# Side-chain substitutions in a minibinder against bacterial isochorismatase

The target is a bacterial isochorismatase: MKEALIIIDLQNDYFEGGKFPLWNTDVVFENIQKAIKKAAQKDIPIIFIEHIVPKEAGGLAPFFNEGTQGAKIHGNLLELAPNAKIIRKAFADSFYETKLDKVLTELRIDKILICGMMTQNCVTHTAISKQAEKYKVSIIPECCTTVDEMIHNIALNALSIRVDFETL

The starting minibinder is: GAKLLSDAQAREQLAEVFGRFFPNHRLEPRSGRIEYAAFATDHDRYTSKVILFAMIEYFLQQGLITQAQHDEFIREVDAQ

This is the structural model for those sequences.
């Protein structure tokens, strides 16, 4: 079964100093670096999902506005995964009106490993997308976070009866 | 202690927590209906309901609502 690692919305606005900083980001960032290293050692393709609110939406979004530093992928992640694909989305579901399904099909992927931010939002929307149904879907909970622990755990509970969980 | 919420209290707290899940949507506390952003897709609507079911289950698990309240709230979400 051929796997791909999908890293959702690891962008500066969700980190300290950004416009919508989340809970537990230092721990999750470290775990995502480990997941990238492990995926690279196993020749597992890595795909970054970049959430961008386009200028046509009025420029009033609280974060991830097109062209801002807040919308850039955080830290050194791109350097750790120099061959990774980057897919832009404007909606919570990473499949909706994006190249994600096409890229996964071209790579002949059977299983997707999903991580990133926010656990209840883009992670959930992507994991239970109708377009995700043709793939085996796993979440890496240690590589996900959101606004607080309560919201994170409620989202994981909702996902637990629908998709598989894997440890880092 | 007495942690149980009245129907009105439970509905207000669900609406508050729901807004923290989905800043672009709103759970109307009196009706229990989700008020979606104009750009919401059918998938956004489905996912919001999935999370709302999990929120109601969480309130039951925490002893904040009774099984009867849980079942009523679930039926309201199902009817949407």
């Amino acid at each position: 079964m051929k796997e791909a690692l999908i890293i959702i919305d690891l962008q500066n606005d969700y980190f300290e100093g950004g416009k919508f900083p989340l809970w537990n980001t230092d721990v999750v960032f470290e775990n995502i670096q480990k997941a990238i290293k492990k995926a690279a050692q196993k020749d597992i393709p890595i795909i970054f999902i970049e959430h961008i609110v386009p200028k046509e939406a009025g420029g009033l979004a609280p974060f991830f506005n097109e062209g801002t530093q807040g919308a850039k992928i955080h830290g050194n992640l791109l350097e750790l995964a120099p061959n990774a694909k980057i897919i832009r989305k404007a909606f919570a579901d990473s499949f909706y009106e994006t190249k994600l399904d096409k890229v996964l099909t071209e790579l002949r992927i059977d299983k997707i490993l999903i991580c990133g931010m926010m656990t209840q939002n883009c992670v959930t929307h992507t994991a239970i997308s109708k377009q995700a149904e043709k793939y085996k879907v796993s979440i890496i909970p240690e590589c996900c976070t959101t606004v607080d622990e309560m919201i994170h755990n409620i989202a994981l509970n909702a996902l637990s009866i629908r998709v598989d969980f894997e440890t880092l | 202690g007495a942690k149980l919420l009245s129907d009105a209290q439970a509905r207000e707290q669900l609406a508050e927590v729901f807004g923290r899940f989905f800043p672009n949507h709103r759970l109307e506390p009196r009706s229990g209906r989700i008020e979606y952003a104009a750009f919401a897709t059918d998938h956004d609507r489905y996912t919001s309901k999935v999370i709302l079911f999990a929120m109601i289950e969480y309130f039951l698990q925490q002893g904040l609502i009774t099984q009867a309240q849980h079942d009523e709230f679930i039926r309201e979400v199902d009817a949407q």

All structures and binding changes described here are computed predictions, not experimental observations.

## Step 1: Gln67Glu

Binder Gln67, in helix 3, has no consistent contact with the target. The prediction for Gln67Glu is no change in binding. Glutamate also stays clear of the target, which probably explains why the added charge matters little. The starting sequence remains the working design.

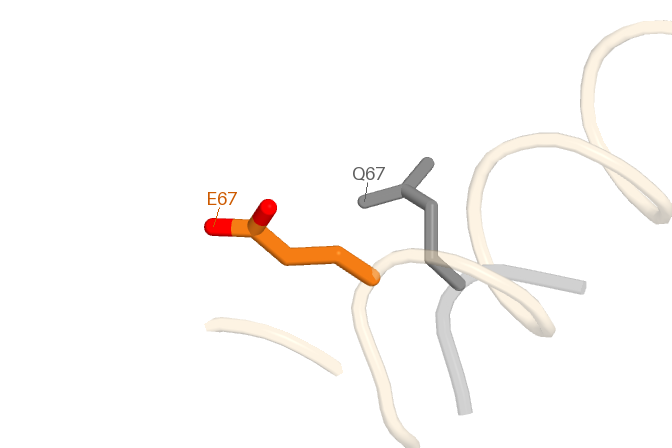
Gln67Glu, with the old side chain gray and the new one orange; target residues, blue in close-ups, are too distant to appear here. Only one of the repeated predictions is pictured each time, with dashes for its possible hydrogen bonds; the discussion ignores those that don't recur across predictions.

## Step 2: Ala54Glu

Binder Ala54, in helix 2, rests against target Ala158. The Ala54Glu variant is predicted to bind far worse. It yields no reliable pose, so its contacts are unknown. A close fit between alanines plausibly leaves neither room for glutamate nor water for its charge. Ala54 stays.

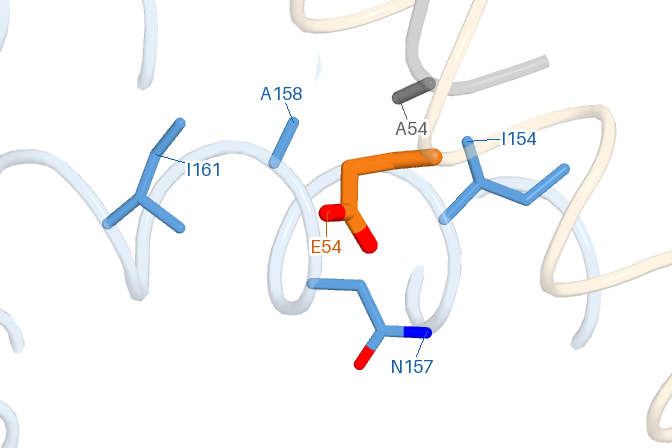
Ala54Glu, shown with target Ile154, Asn157, Ala158 and Ile161.

## Step 3: Phe39Val

Phe39, in a binder loop, only grazes target Phe91. The computed verdict on Phe39Val is that it is inconsequential. Valine makes no lasting target contact, suggesting that the glancing aromatic contact contributes little. The working design keeps Phe39.

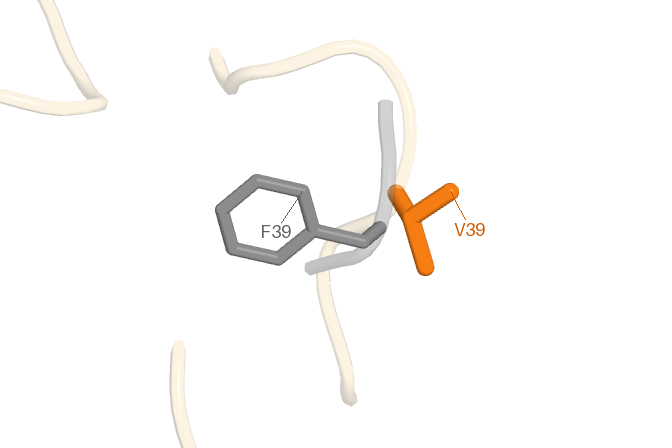
Phe39Val, with the old binder overlaid on the new pose and no target residue near enough to draw.

## Step 4: Phe21Lys

Binder Phe21, in helix 1, lies against target Gln120, Ile151 and Ile154. Under Phe21Lys, predicted binding is severely impaired. The variant cannot be placed on the target with confidence, but a long, charged side chain is probably costly to bury beside these isoleucines. The substitution is dropped.

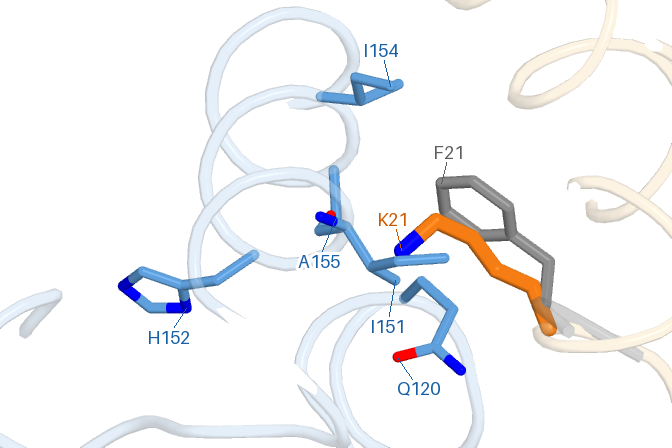
Phe21Lys overlaid on the earlier design's pose, with target Gln120, Ile151, His152, Ile154 and Ala155.

## Step 5: Ser48Ile

Binder Ser48, in helix 2, makes no persistent target contact. The Ser48Ile variant's modelled binding is stronger than that of the working design, and the substitution is carried forward.

Isoleucine brushes target His125. Elsewhere, binder Ile51 gains contact with target Thr124, while binder His43 loses target Ile128. The direct contact is so light that the larger, branched side chain may help mainly by adjusting how helix 2 sits.

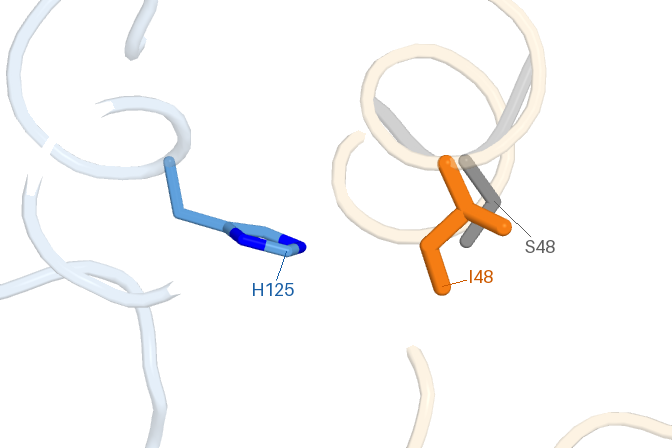
Ser48Ile beside target His125.

## Step 6: Thr47Ser

In the working design, Thr47 of helix 2 contacts target Thr124, His125 and Ile128. Thr47Ser gives a better binder in the prediction and is kept.

Serine retains only His125, but other contacts form: binder Thr41 meets target Phe91, binder His43 regains target Ile128, and binder Ile51 reaches target Gln120. Removing threonine's methyl group may let the surrounding surfaces settle closer together.

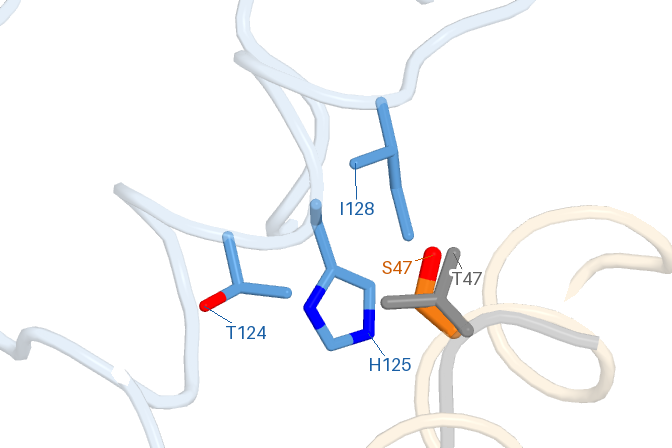
Thr47Ser with target Thr124, His125 and Ile128.

## Step 7: Phe21Ala

Binder Phe21 still touches target Gln120, Ile151 and Ile154, and by now its backbone also hydrogen-bonds to Gln120. The Phe21Ala variant is predicted to bind far better and becomes the working design.

Alanine keeps the hydrogen bond and the contacts with Gln120 and Ile151. Binder Met55 takes up target Ile154, and binder Val17 gains target Ile151. The ring probably crowds this site, whereas a methyl group lets neighbouring side chains reach the hydrophobic patch. A preference for something small and uncharged also fits the lysine result.

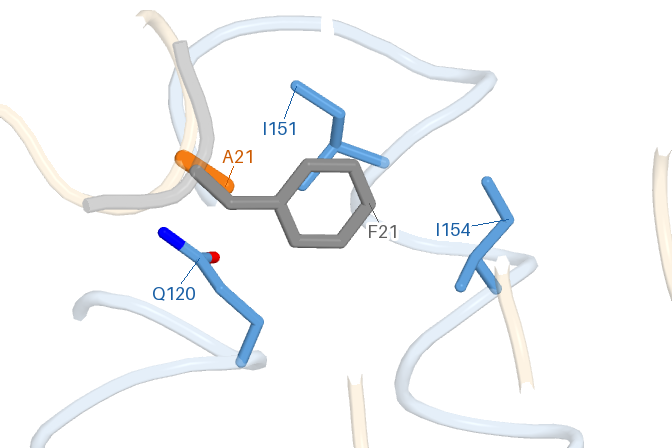
Phe21Ala with target Gln120, Ile151 and Ile154.

## Step 8: Ile51Phe

Binder Ile51, in helix 2, sits against target Gln120, Thr124 and Ala155. Ile51Phe is judged neutral for predicted binding. The ring keeps Gln120 and Ala155 and trades Thr124 for target Ile151 and Ile154, while binder Val50 loses target Ile128. These gains and losses may cancel. Ile51 stays.

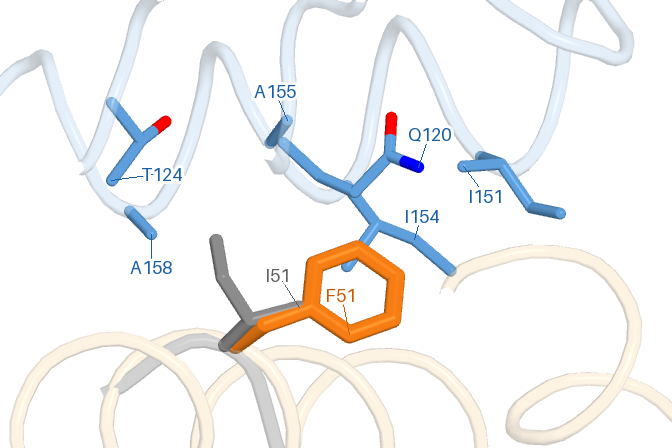
Ile51Phe among target Gln120, Thr124, Ile151, Ile154, Ala155 and Ala158.

## Step 9: Ile48Val

Binder Ile48 lightly touches target His125. Under Ile48Val, computed binding is preserved. Valine makes the same faint contact, so isoleucine's extra carbon appears unnecessary. The working design retains Ile48.

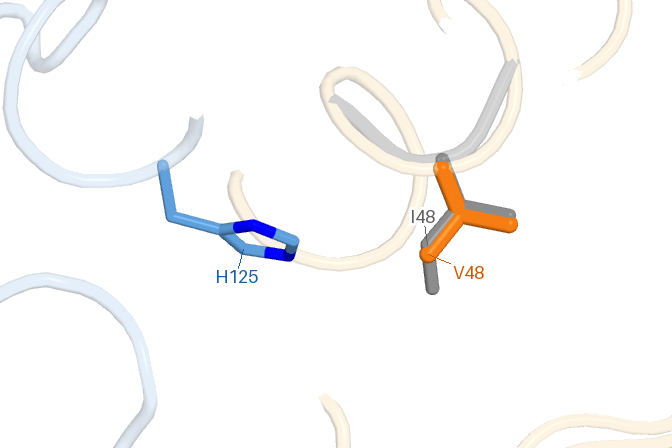
Ile48Val beside target His125.

## Step 10: Met55Val

Binder Met55, in helix 2, leans on target Ile154. The Met55Val variant's expected binding is on par with that of the working design. Valine still reaches Ile154, although binder Val50 loses target Ile128 and binder Ala54 loses target Ala158. A shorter hydrophobic group seems sufficient, but the contacts do not explain why those losses are tolerated. Met55 remains.

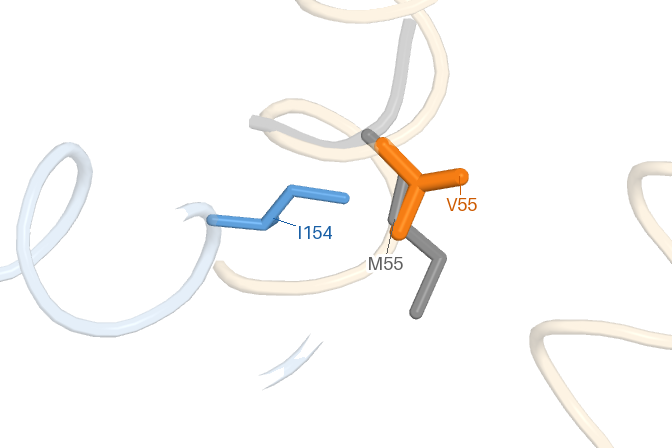
Met55Val next to target Ile154.

## Step 11: Pro23Met

Binder Pro23, in the loop after helix 1, contacts target Phe20. Pro23Met makes a worse binder in the prediction and is set aside.

Methionine touches target Phe20, Pro62 and Phe63. Binder Phe39 gains target Leu60 and Ala61, and binder Thr41 exchanges target Tyr96 for target His51. Binder His43 loses both its contact with target Ile128 and its hydrogen bond to the backbone of target His125. Replacing the rigid proline with a long side chain may shift the binder toward new contacts that are worth less than those it gives up.

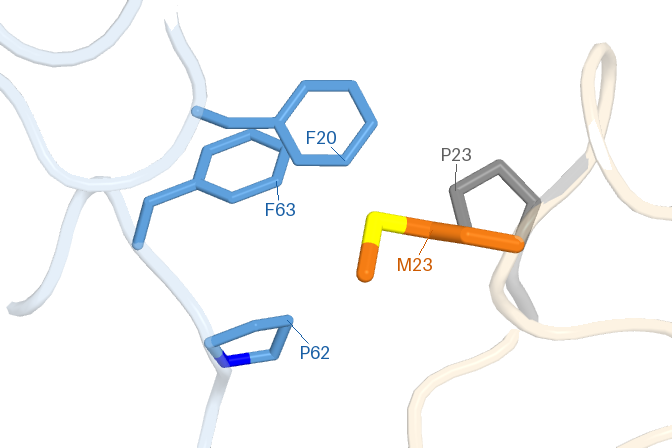
Pro23Met with target Phe20, Pro62 and Phe63.

## Step 12: Ile48Thr

This substitution puts a hydroxyl at binder position 48, where isoleucine skims target His125. The Ile48Thr variant is modelled to bind no differently. Threonine keeps that light touch, and binder Phe39 settles against target Phe91. Isoleucine, valine and threonine share a β-branch that serine lacks, so shape may matter more here than hydrophobicity. Ile48 is retained.

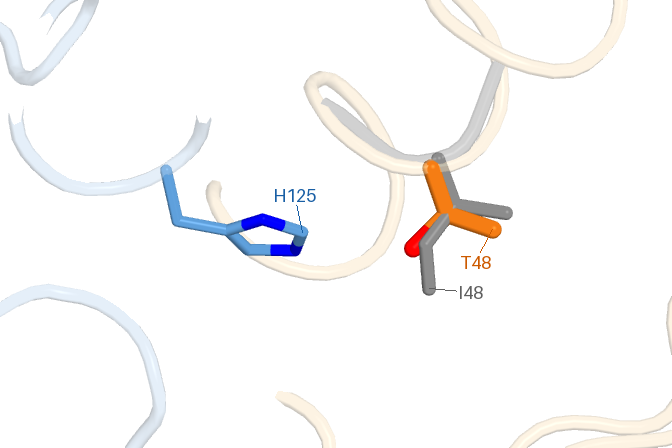
Ile48Thr beside target His125.

## Step 13: Tyr46Trp

Binder Tyr46, in helix 2, lies against target Ile128. The predicted effect of Tyr46Trp is negligible. Tryptophan meets the same residue and finds no new partner, so its larger ring apparently adds little useful surface. Tyr46 stays.

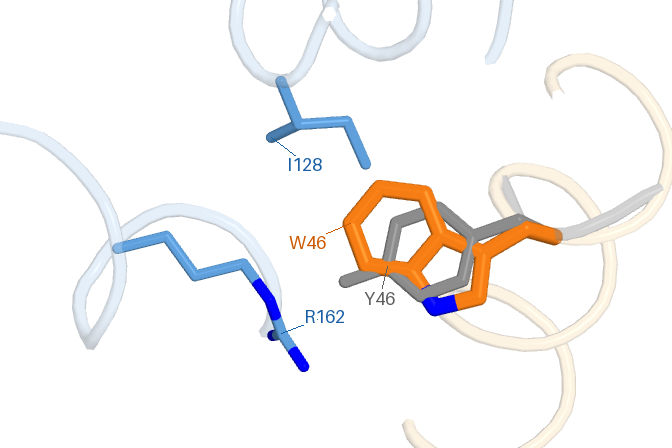
Tyr46Trp with target Ile128 and Arg162.

## Step 14: Arg20Gln

Binder Arg20, in helix 1, forms a salt bridge with target Asp148 and contacts target Ile151. Predicted binding holds steady under Arg20Gln. Glutamine loses the bridge and only grazes target Phe20, Val147, Asp148 and Ile151. The ion pair may be worth little once the cost of taking both charges out of water is paid. Arg20 remains.

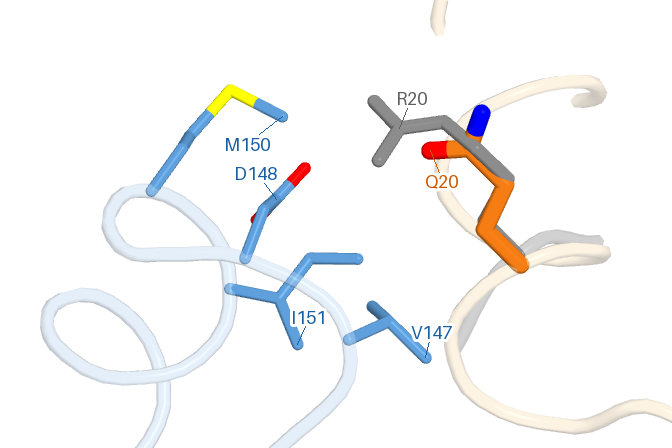
Arg20Gln with target Val147, Asp148, Met150 and Ile151.

## Step 15: Tyr46Ile

This step removes the aromatic ring with which binder Tyr46 meets target Ile128. The Tyr46Ile variant's computed binding is about level with that of the working design. Isoleucine has no stable target contact, suggesting that this position contributes little. The substitution is not adopted.

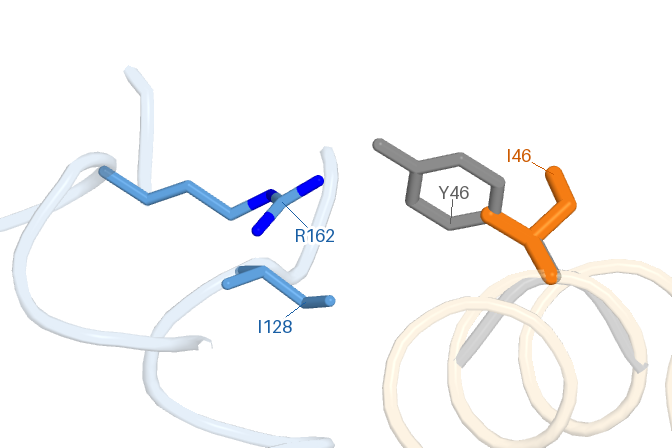
Tyr46Ile with target Ile128 and Arg162.

## Step 16: Arg20Lys

Lysine keeps the positive charge of binder Arg20, which pairs with target Asp148 and touches target Ile151. Arg20Lys brings no appreciable change in predicted binding. Lysine forms no salt bridge and makes only marginal contact with target Val147, Asp148 and Ile151, again implying that the bridge is dispensable. The working design is unchanged.

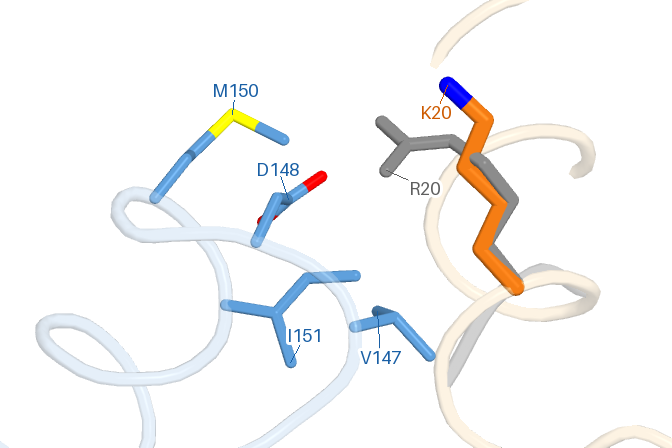
Arg20Lys with target Val147, Asp148, Met150 and Ile151.

## Step 17: Arg20Val

Here a short, nonpolar side chain replaces binder Arg20, the partner of target Asp148 and Ile151. The Arg20Val variant is expected to bind about as well as the working design. Valine rests against target Val147 and Ile151, and this hydrophobic contact may offset whatever the bridge provides. Arg20 is kept.

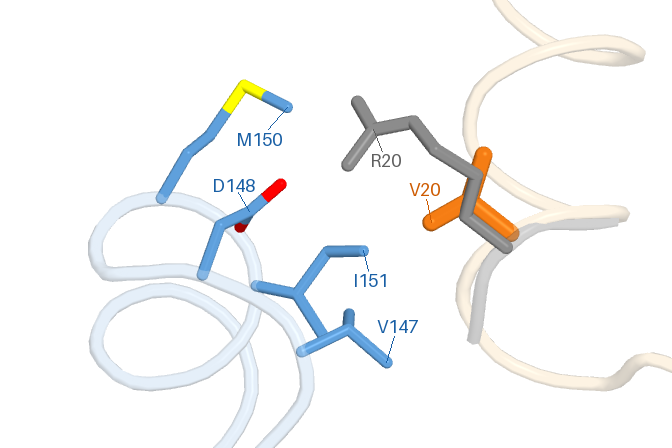
Arg20Val with target Val147, Asp148, Met150 and Ile151.

## Phe21Ala/Thr47Ser/Ser48Ile

The best design overall is Phe21Ala/Thr47Ser/Ser48Ile. It is predicted to bind far better than the start, and its interface is modelled with confidence.

Its sequence is: GAKLLSDAQAREQLAEVFGRAFPNHRLEPRSGRIEYAAFATDHDRYSIKVILFAMIEYFLQQGLITQAQHDEFIREVDAQ

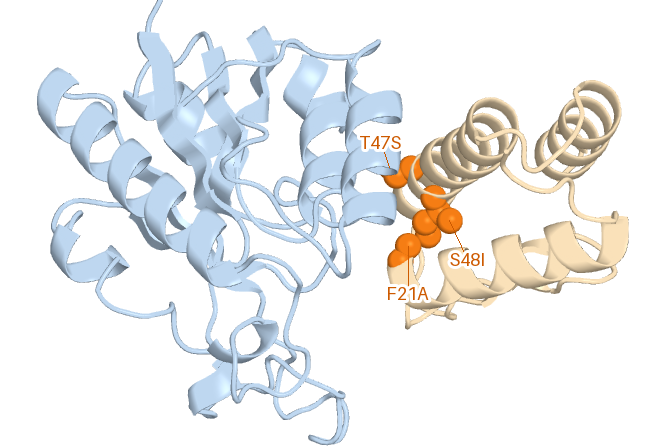
The final complex, with the target pale blue, the binder pale orange and the Phe21Ala/Thr47Ser/Ser48Ile side chains as orange spheres.

## What this target wants from a binder

The predictions favor a close, nonpolar fit against target Met150, Ile151, Ile154, Ala155 and Ala158, supplied by binder Val17, Ala21, Ile51, Ala54, Met55 and Tyr58. Alanine is the best residue tried at binder positions 21 and 54, while 51 and 55 each accept another hydrophobic side chain.

Around target His125, they favor a small serine at binder position 47 and a β-branched residue at 48. Binder His43 hydrogen-bonds to the target backbone here and looks worth preserving, although, like binder Val17 and Tyr58, it is never substituted, so its role is inferred from contacts.

Binder positions 20, 39, 46 and 67 tolerate every replacement tried, with no predicted gain. The predictions argue against long, charged side chains at 21 or 54, a bulky ring at 21, and methionine in place of Pro23. On this surface, a smaller side chain that lets its neighbours settle can be worth more than a larger one that touches more of the target.